User: The target is a DUF982 domain-containing protein from Bradyrhizobium, and the binder is a nanobody, numbered sequentially along the chain shown. Both the structures and the effects on binding come from computer modelling, not from measurement.
Target sequence: MAIYLHLQTHGMAPKEIACITKAYEQTLRALCVKDRDDPLTELVAKTIIKFAQTGIKDPALISAQAISELEMR
Starting binder sequence: EVQLQASGGGLVQAGGSLRLSCAASRSDSRMVKTGWYRQAPGKQRELVASILYNGRTRYPDSVKGRFAISRDNAENTVYLQMNSLKPEDTAVYYCNTLVDVDEEFWGQGTQVTVSS
The first step is V101P, in CDR3 of the binder. What does it do?

Model: V101P is predicted to be beneficial, so it joins the template. V101 packs on the target's E42 and L43, and its backbone hydrogen-bonds to K46. P101 keeps all of that and also packs on K46, while the binder's Y37 gains contact with target R73. A likely reason is that proline stays nonpolar and compact, which suits this spot.

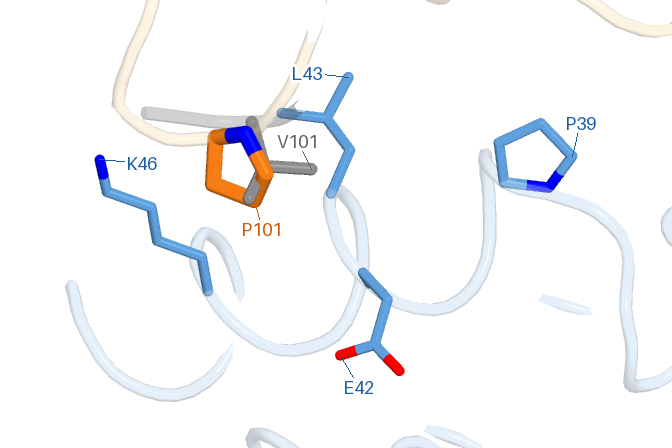
Binder substitution V101P, with the old side chain in gray, the new one in orange and target residues P39, E42, L43 and K46 in blue. Here and below, any dashes link polar atoms that lie close in one sampled model; the discussion ignores those that don't recur across predictions.

User: What if that same position carries an acid, P101D?

Model: This one is predicted to be deleterious, and P101 stays. The proline's packing on target E42, L43 and K46 disappears, as does the backbone hydrogen bond to K46, and D101 settles into no steady contact of its own. Binder Y37 also loses its packing on R73. Aspartate probably suits the site poorly because it swaps a nonpolar surface for a negative charge close to the target's own acid, E42.

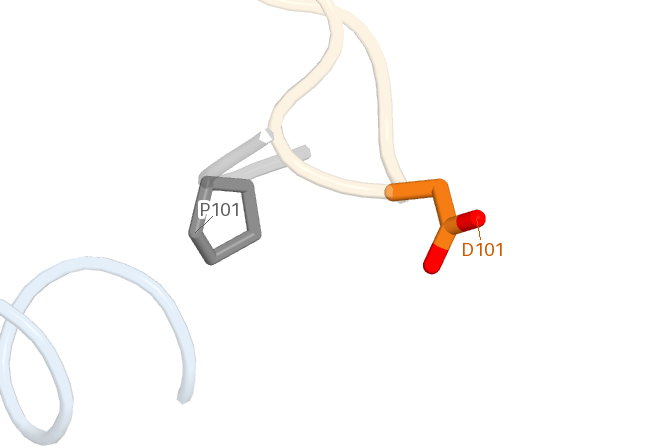
Binder substitution P101D, with the old binder laid onto the new pose and no target residue close enough to be drawn.

User: Move to CDR2. Y53 packs on the target's P39 and L40. How does Y53L fare?

Model: Y53L is predicted to be strongly deleterious, so the template keeps Y53. The model can't place L53 with confidence, so its contacts say little about the cause. Leucine is nonpolar, as P39 and L40 are, but it lacks tyrosine's aromatic ring and hydroxyl. The inference is that greasiness alone isn't enough here.

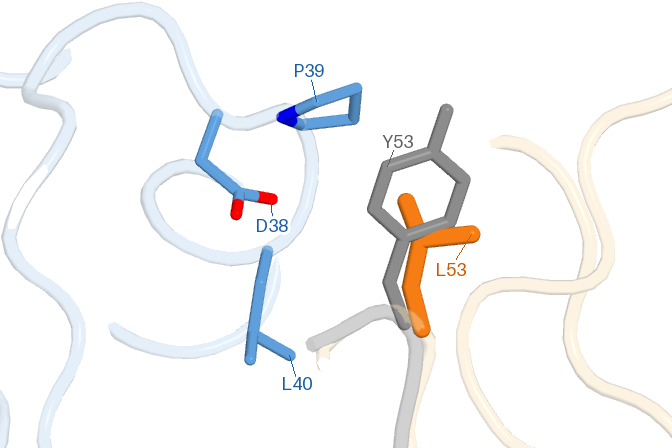
Binder substitution Y53L near target residues D38, P39 and L40.

User: In CDR1, K33 reaches the end of a target helix. What about K33I?

Model: The prediction is strongly deleterious, and K33 remains. The lysine side chain hydrogen-bonds to the backbone of target E69, L70 and R73, and it packs on L70. I33 packs on L40, L43 and L70 instead, but isoleucine's side chain can't hydrogen-bond, which probably costs more than the added packing returns. Nearby, Y37 loses its hydrogen bond to the backbone of R73, and R58 and P60 lose their packing on M72.

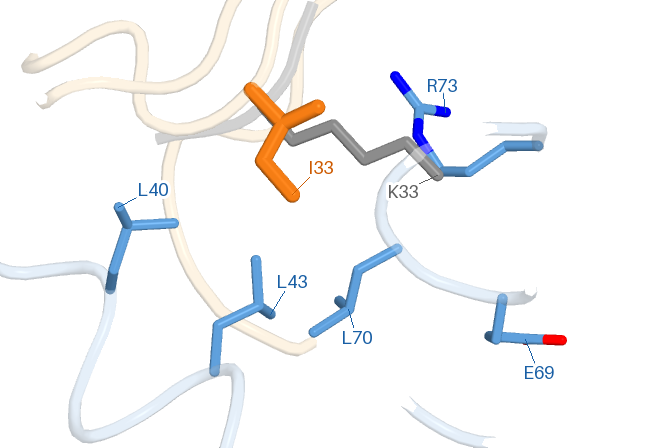
Binder substitution K33I near target residues L40, L43, E69, L70 and R73.

User: Back at position 53, would a longer, flexible side chain work? Take Y53M.

Model: Y53M, too, is predicted to be strongly deleterious, leaving Y53 in the template. M53 still packs on target P39 but gives up L40. Like leucine, methionine offers a nonpolar side chain without the ring or the hydroxyl, and that may be the shortfall.

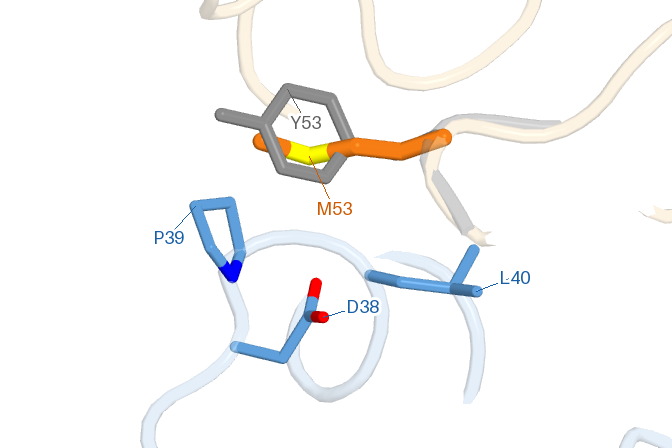
Binder substitution Y53M near target residues D38, P39 and L40.

User: The next step pairs two substitutions, V32D in CDR1 and L52A in CDR2. V32 packs on the target's P39, L40 and L43, and L52 on L31 and L40. What happens?

Model: Together they are predicted to be strongly deleterious, and neither is kept. Neither new side chain is placed with confidence. The pair puts a charge against a nonpolar patch and trims a large nonpolar side chain to a small one, and either change could plausibly hurt. This step can't divide the blame between them.

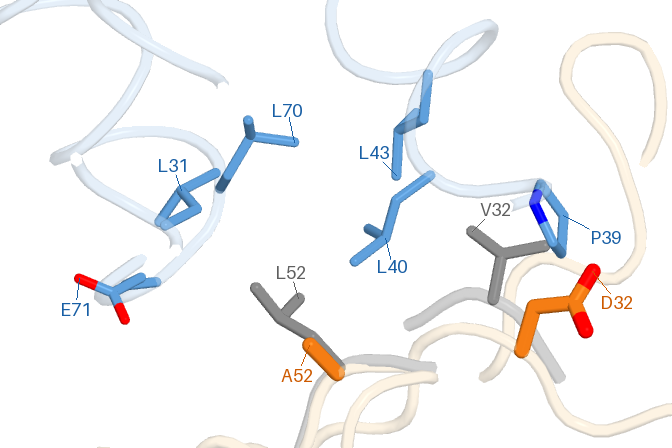
Binder substitutions V32D and L52A, with the variant laid onto the earlier design's pose, near target residues L31, P39, L40, L43, L70 and E71.

User: R56, in CDR2, carries a positive charge. Does R56K, which preserves that charge, hold up?

Model: No, R56K is predicted to be strongly deleterious, and R56 stays. The arginine side chain hydrogen-bonds to the backbone of target A30, packs on L31 and forms a salt bridge with E71. K56 retains only the packing on L31, and binder Y37 loses its packing on R73. Positive charge by itself seems insufficient; arginine has more hydrogen-bonding groups, so it can serve several partners at once.

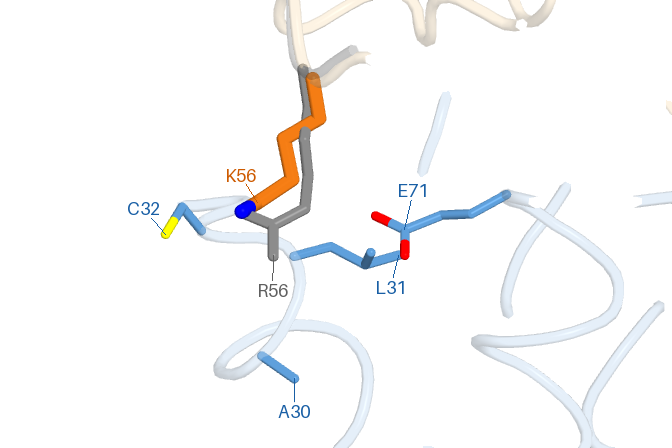
Binder substitution R56K near target residues A30, L31, C32 and E71.

User: Another pair: Y59K, at a CDR2 residue that only grazes target M72, with P101L in CDR3. How do they do?

Model: The pair is predicted to be strongly deleterious, so Y59 and P101 both stay. K59 finds no steady contact. L101 keeps its packing on target E42 and the backbone hydrogen bond to K46, but loses its packing on L43 and K46. Binder R58 and P60 also come away from M72, while E104 gains a salt bridge with R73. Which substitution does the harm is unresolved; leucine's extra bulk at 101 is one possibility.

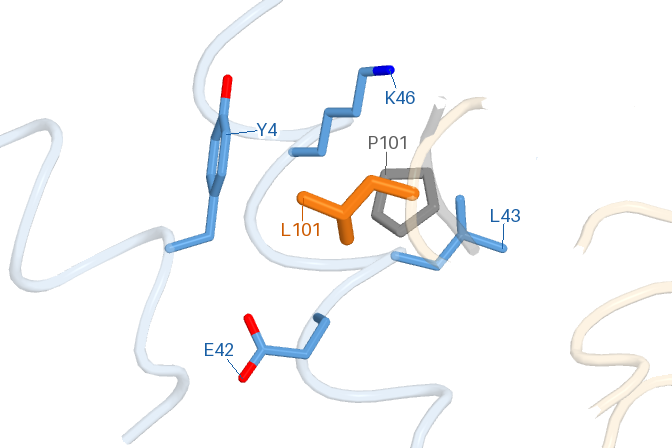
Binder substitution P101L, made together with Y59K, near target residues Y4, E42, L43 and K46.

User: N54 is a small polar residue in CDR2. What does the large aromatic in N54W do?

Model: N54W is predicted to be strongly deleterious, and the asparagine is retained. The N54 side chain hydrogen-bonds to the backbone of target L31 and packs on L40. The model gives no dependable position for W54, so the new contacts can't be read. Tryptophan is much bulkier and less polar, which probably makes it a poor stand-in.

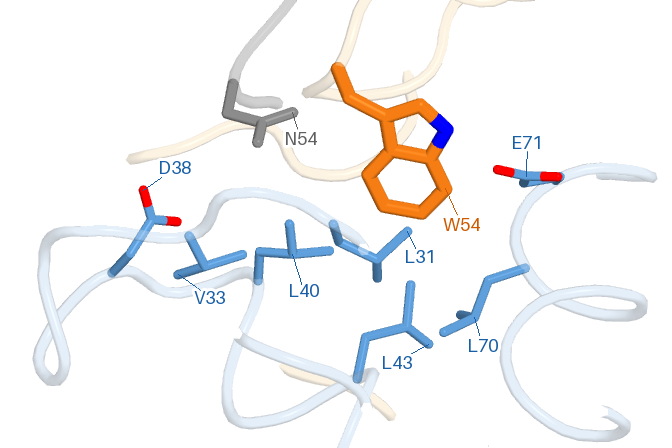
Binder substitution N54W near target residues L31, V33, D38, L40, L43, L70 and E71.

User: Then try a polar side chain there, N54R.

Model: N54R is also predicted to be strongly deleterious, so N54 stays in the template. Arginine can hydrogen-bond, yet R54 isn't placed reliably either, and the contacts with target L31 and L40 are no longer assured. Since both tryptophan and arginine are far larger than asparagine, size is a reasonable suspect.

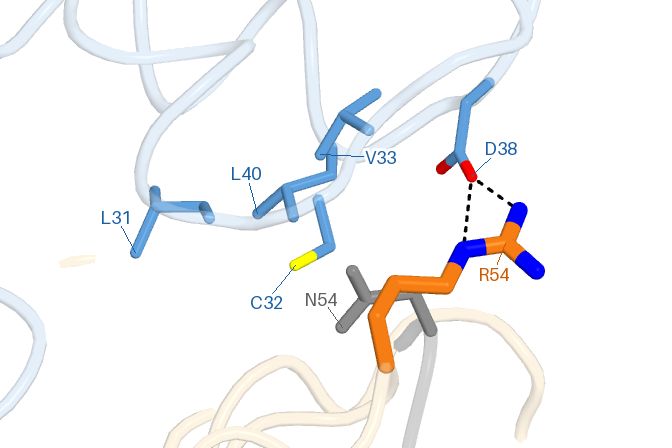
Binder substitution N54R near target residues L31, C32, V33, D38 and L40.

User: What about a smaller, branched side chain at 53, Y53V?

Model: Y53V is predicted to be strongly deleterious, and Y53 holds its place. V53 has no confident position, so tyrosine's packing on target P39 and L40 has no clear replacement. Leucine, methionine and valine now all fall well short, which fits the idea that a plain nonpolar side chain isn't what this position needs.

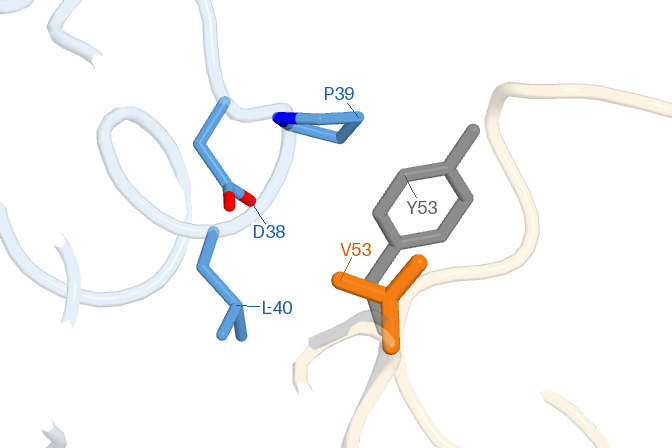
Binder substitution Y53V near target residues D38, P39 and L40.

User: In CDR3, L98 packs on the target's L43. How does L98R compare?

Model: L98R is predicted to be beneficial and enters the template. R98 trades the packing on L43 for a salt bridge with target E69, a plausible source of the gain because the charges are opposite. The surroundings shift both ways. D100 gains a salt bridge with K46 and P101 packs on T47, but P101 leaves L43, P60 leaves M72, and K33 drops its hydrogen bond to the backbone of L70.

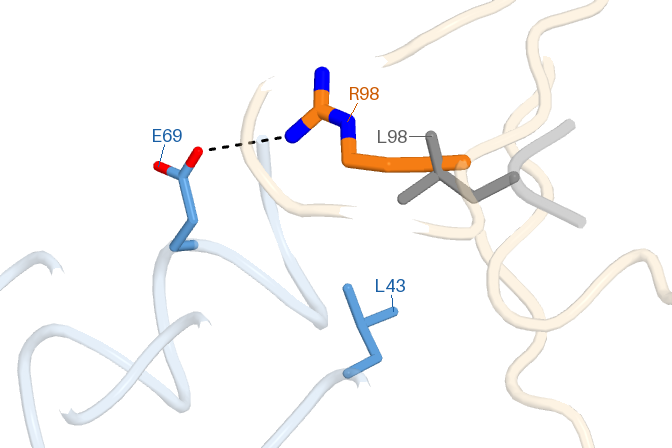
Binder substitution L98R near target residues L43 and E69.

User: Now V32L in CDR1 together with Y53R in CDR2, where Y53 currently packs on target P39. What is the result?

Model: The pair is predicted to be beneficial, and both are carried forward. L32 keeps the valine's packing on target P39, L40 and L43. R53 still packs on P39 and adds a salt bridge with D38, an attraction of opposite charges that may help, though the two substitutions aren't tested apart. K33 regains its hydrogen bond to the backbone of L70, R56 packs on E71 and P60 on M72. In exchange, the salt bridges from R98 to E69 and from D100 to K46 vanish, along with P101's contact with T47.

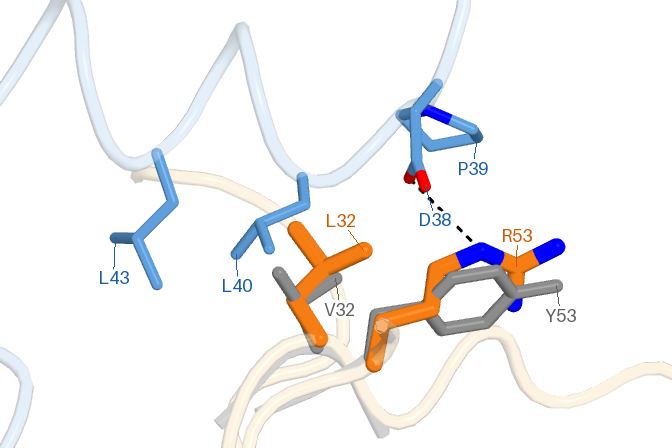
Binder substitutions V32L and Y53R near target residues D38, P39, L40 and L43.

User: P101 now packs on the target's Y4, E42 and K46. Does P101A change anything?

Model: P101A is predicted to be neutral, so the template keeps proline. A101 packs on the same three residues. Apparently a small nonpolar side chain is enough here, whether or not it is proline.

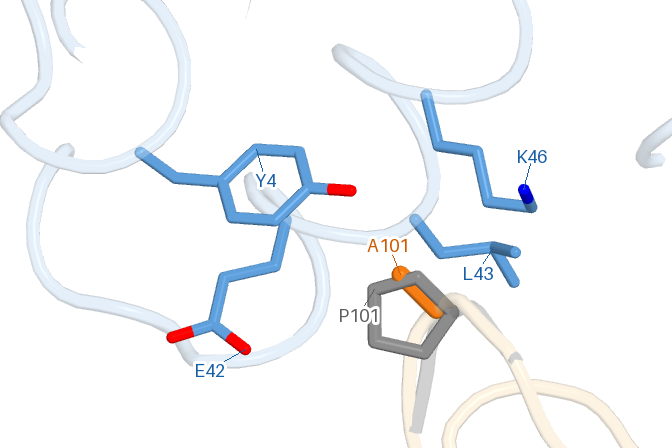
Binder substitution P101A near target residues Y4, E42, L43 and K46.

User: And P101L again, this time with Y59F?

Model: The pair is predicted to be deleterious, and neither is kept. F59 still just brushes target M72. L101 actually gains, keeping Y4, E42 and K46 while adding packing on L43 and a backbone hydrogen bond to K46. The one listed loss is the salt bridge between binder R30 and target E42, so the contacts explain the result only in part.

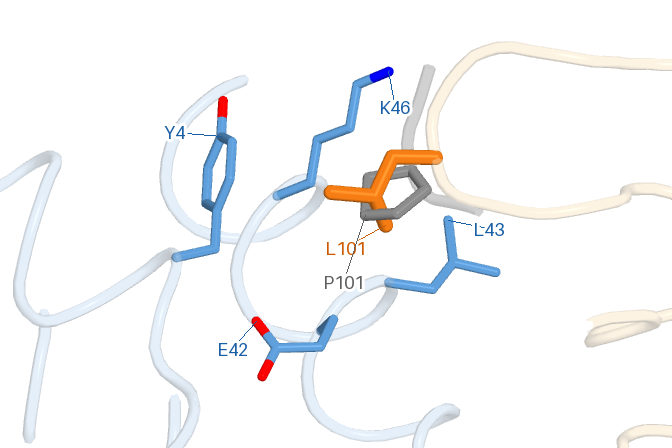
Binder substitution P101L, made together with Y59F, near target residues Y4, E42, L43 and K46.

User: What about R53V with D102E, the latter at a CDR3 acid that forms a salt bridge with target K46?

Model: Together they are predicted to be strongly deleterious, and the template stands. V53 packs on L40 but loses the packing on P39 and the salt bridge with D38, which valine, being uncharged, can't form. E102 keeps its salt bridge with K46 and packs on it too. R30 again loses its salt bridge with E42. The contacts point towards R53V, but the pair isn't separated.

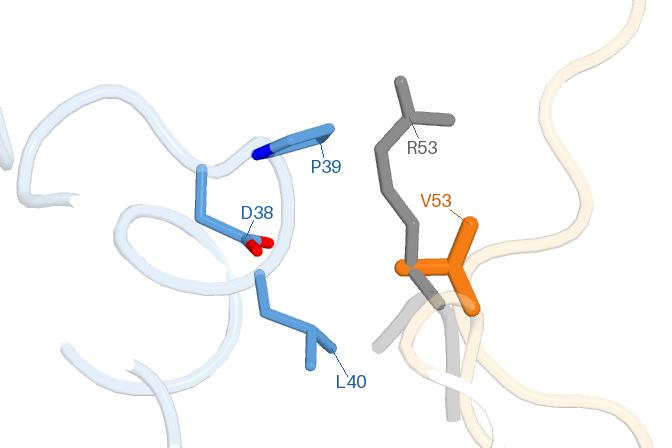
Binder substitution R53V, made together with D102E, near target residues D38, P39 and L40.

User: Which design comes out best overall?

Model: The best is the template carrying V101P, L98R, V32L and Y53R, predicted to be strongly beneficial relative to the start.
Final binder sequence: EVQLQASGGGLVQAGGSLRLSCAASRSDSRMLKTGWYRQAPGKQRELVASILRNGRTRYPDSVKGRFAISRDNAENTVYLQMNSLKPEDTAVYYCNTRVDPDEEFWGQGTQVTVSS

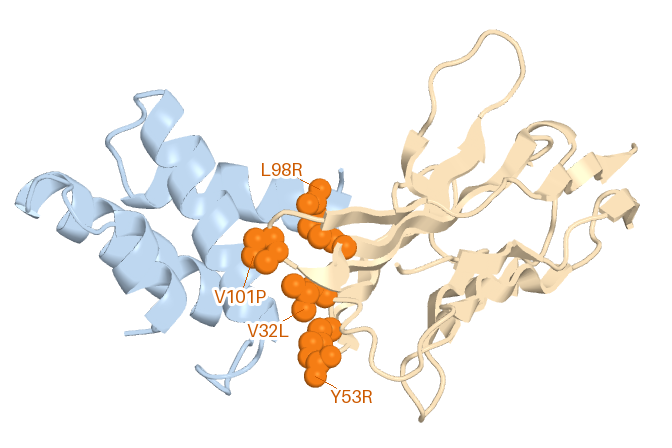
The whole final complex, with the target in pale blue, the binder in pale orange and the side chains that differ from the start as orange spheres.

User: So what does this target want from a binder?

Model: The predictions favor polar side chains that reach the target's exposed backbone, set around a nonpolar core. K33 should stay a lysine, since it bonds to the backbone at E69, L70 and R73 and isoleucine can't. R56 should stay an arginine, because lysine loses both E71 and the backbone of A30. N54 is best left small and polar; tryptophan and arginine both fail there.

Facing P39, L40 and L43, position 32 appears to want a nonpolar side chain such as valine or leucine, and L52 probably belongs to the same core, though V32D and L52A are only tested together. Position 53 favors arginine, near D38, or tyrosine over leucine, methionine or valine, although arginine's advantage is seen only alongside V32L.

In CDR3, position 101 favors compact nonpolar residues, proline or alanine. Aspartate is worse, and leucine is doubtful, having appeared only in losing pairs. Arginine at 98 is favored over leucine, but its salt bridge with E69 is absent from the final model, where R98 packs on L43, so the reason for its benefit remains uncertain.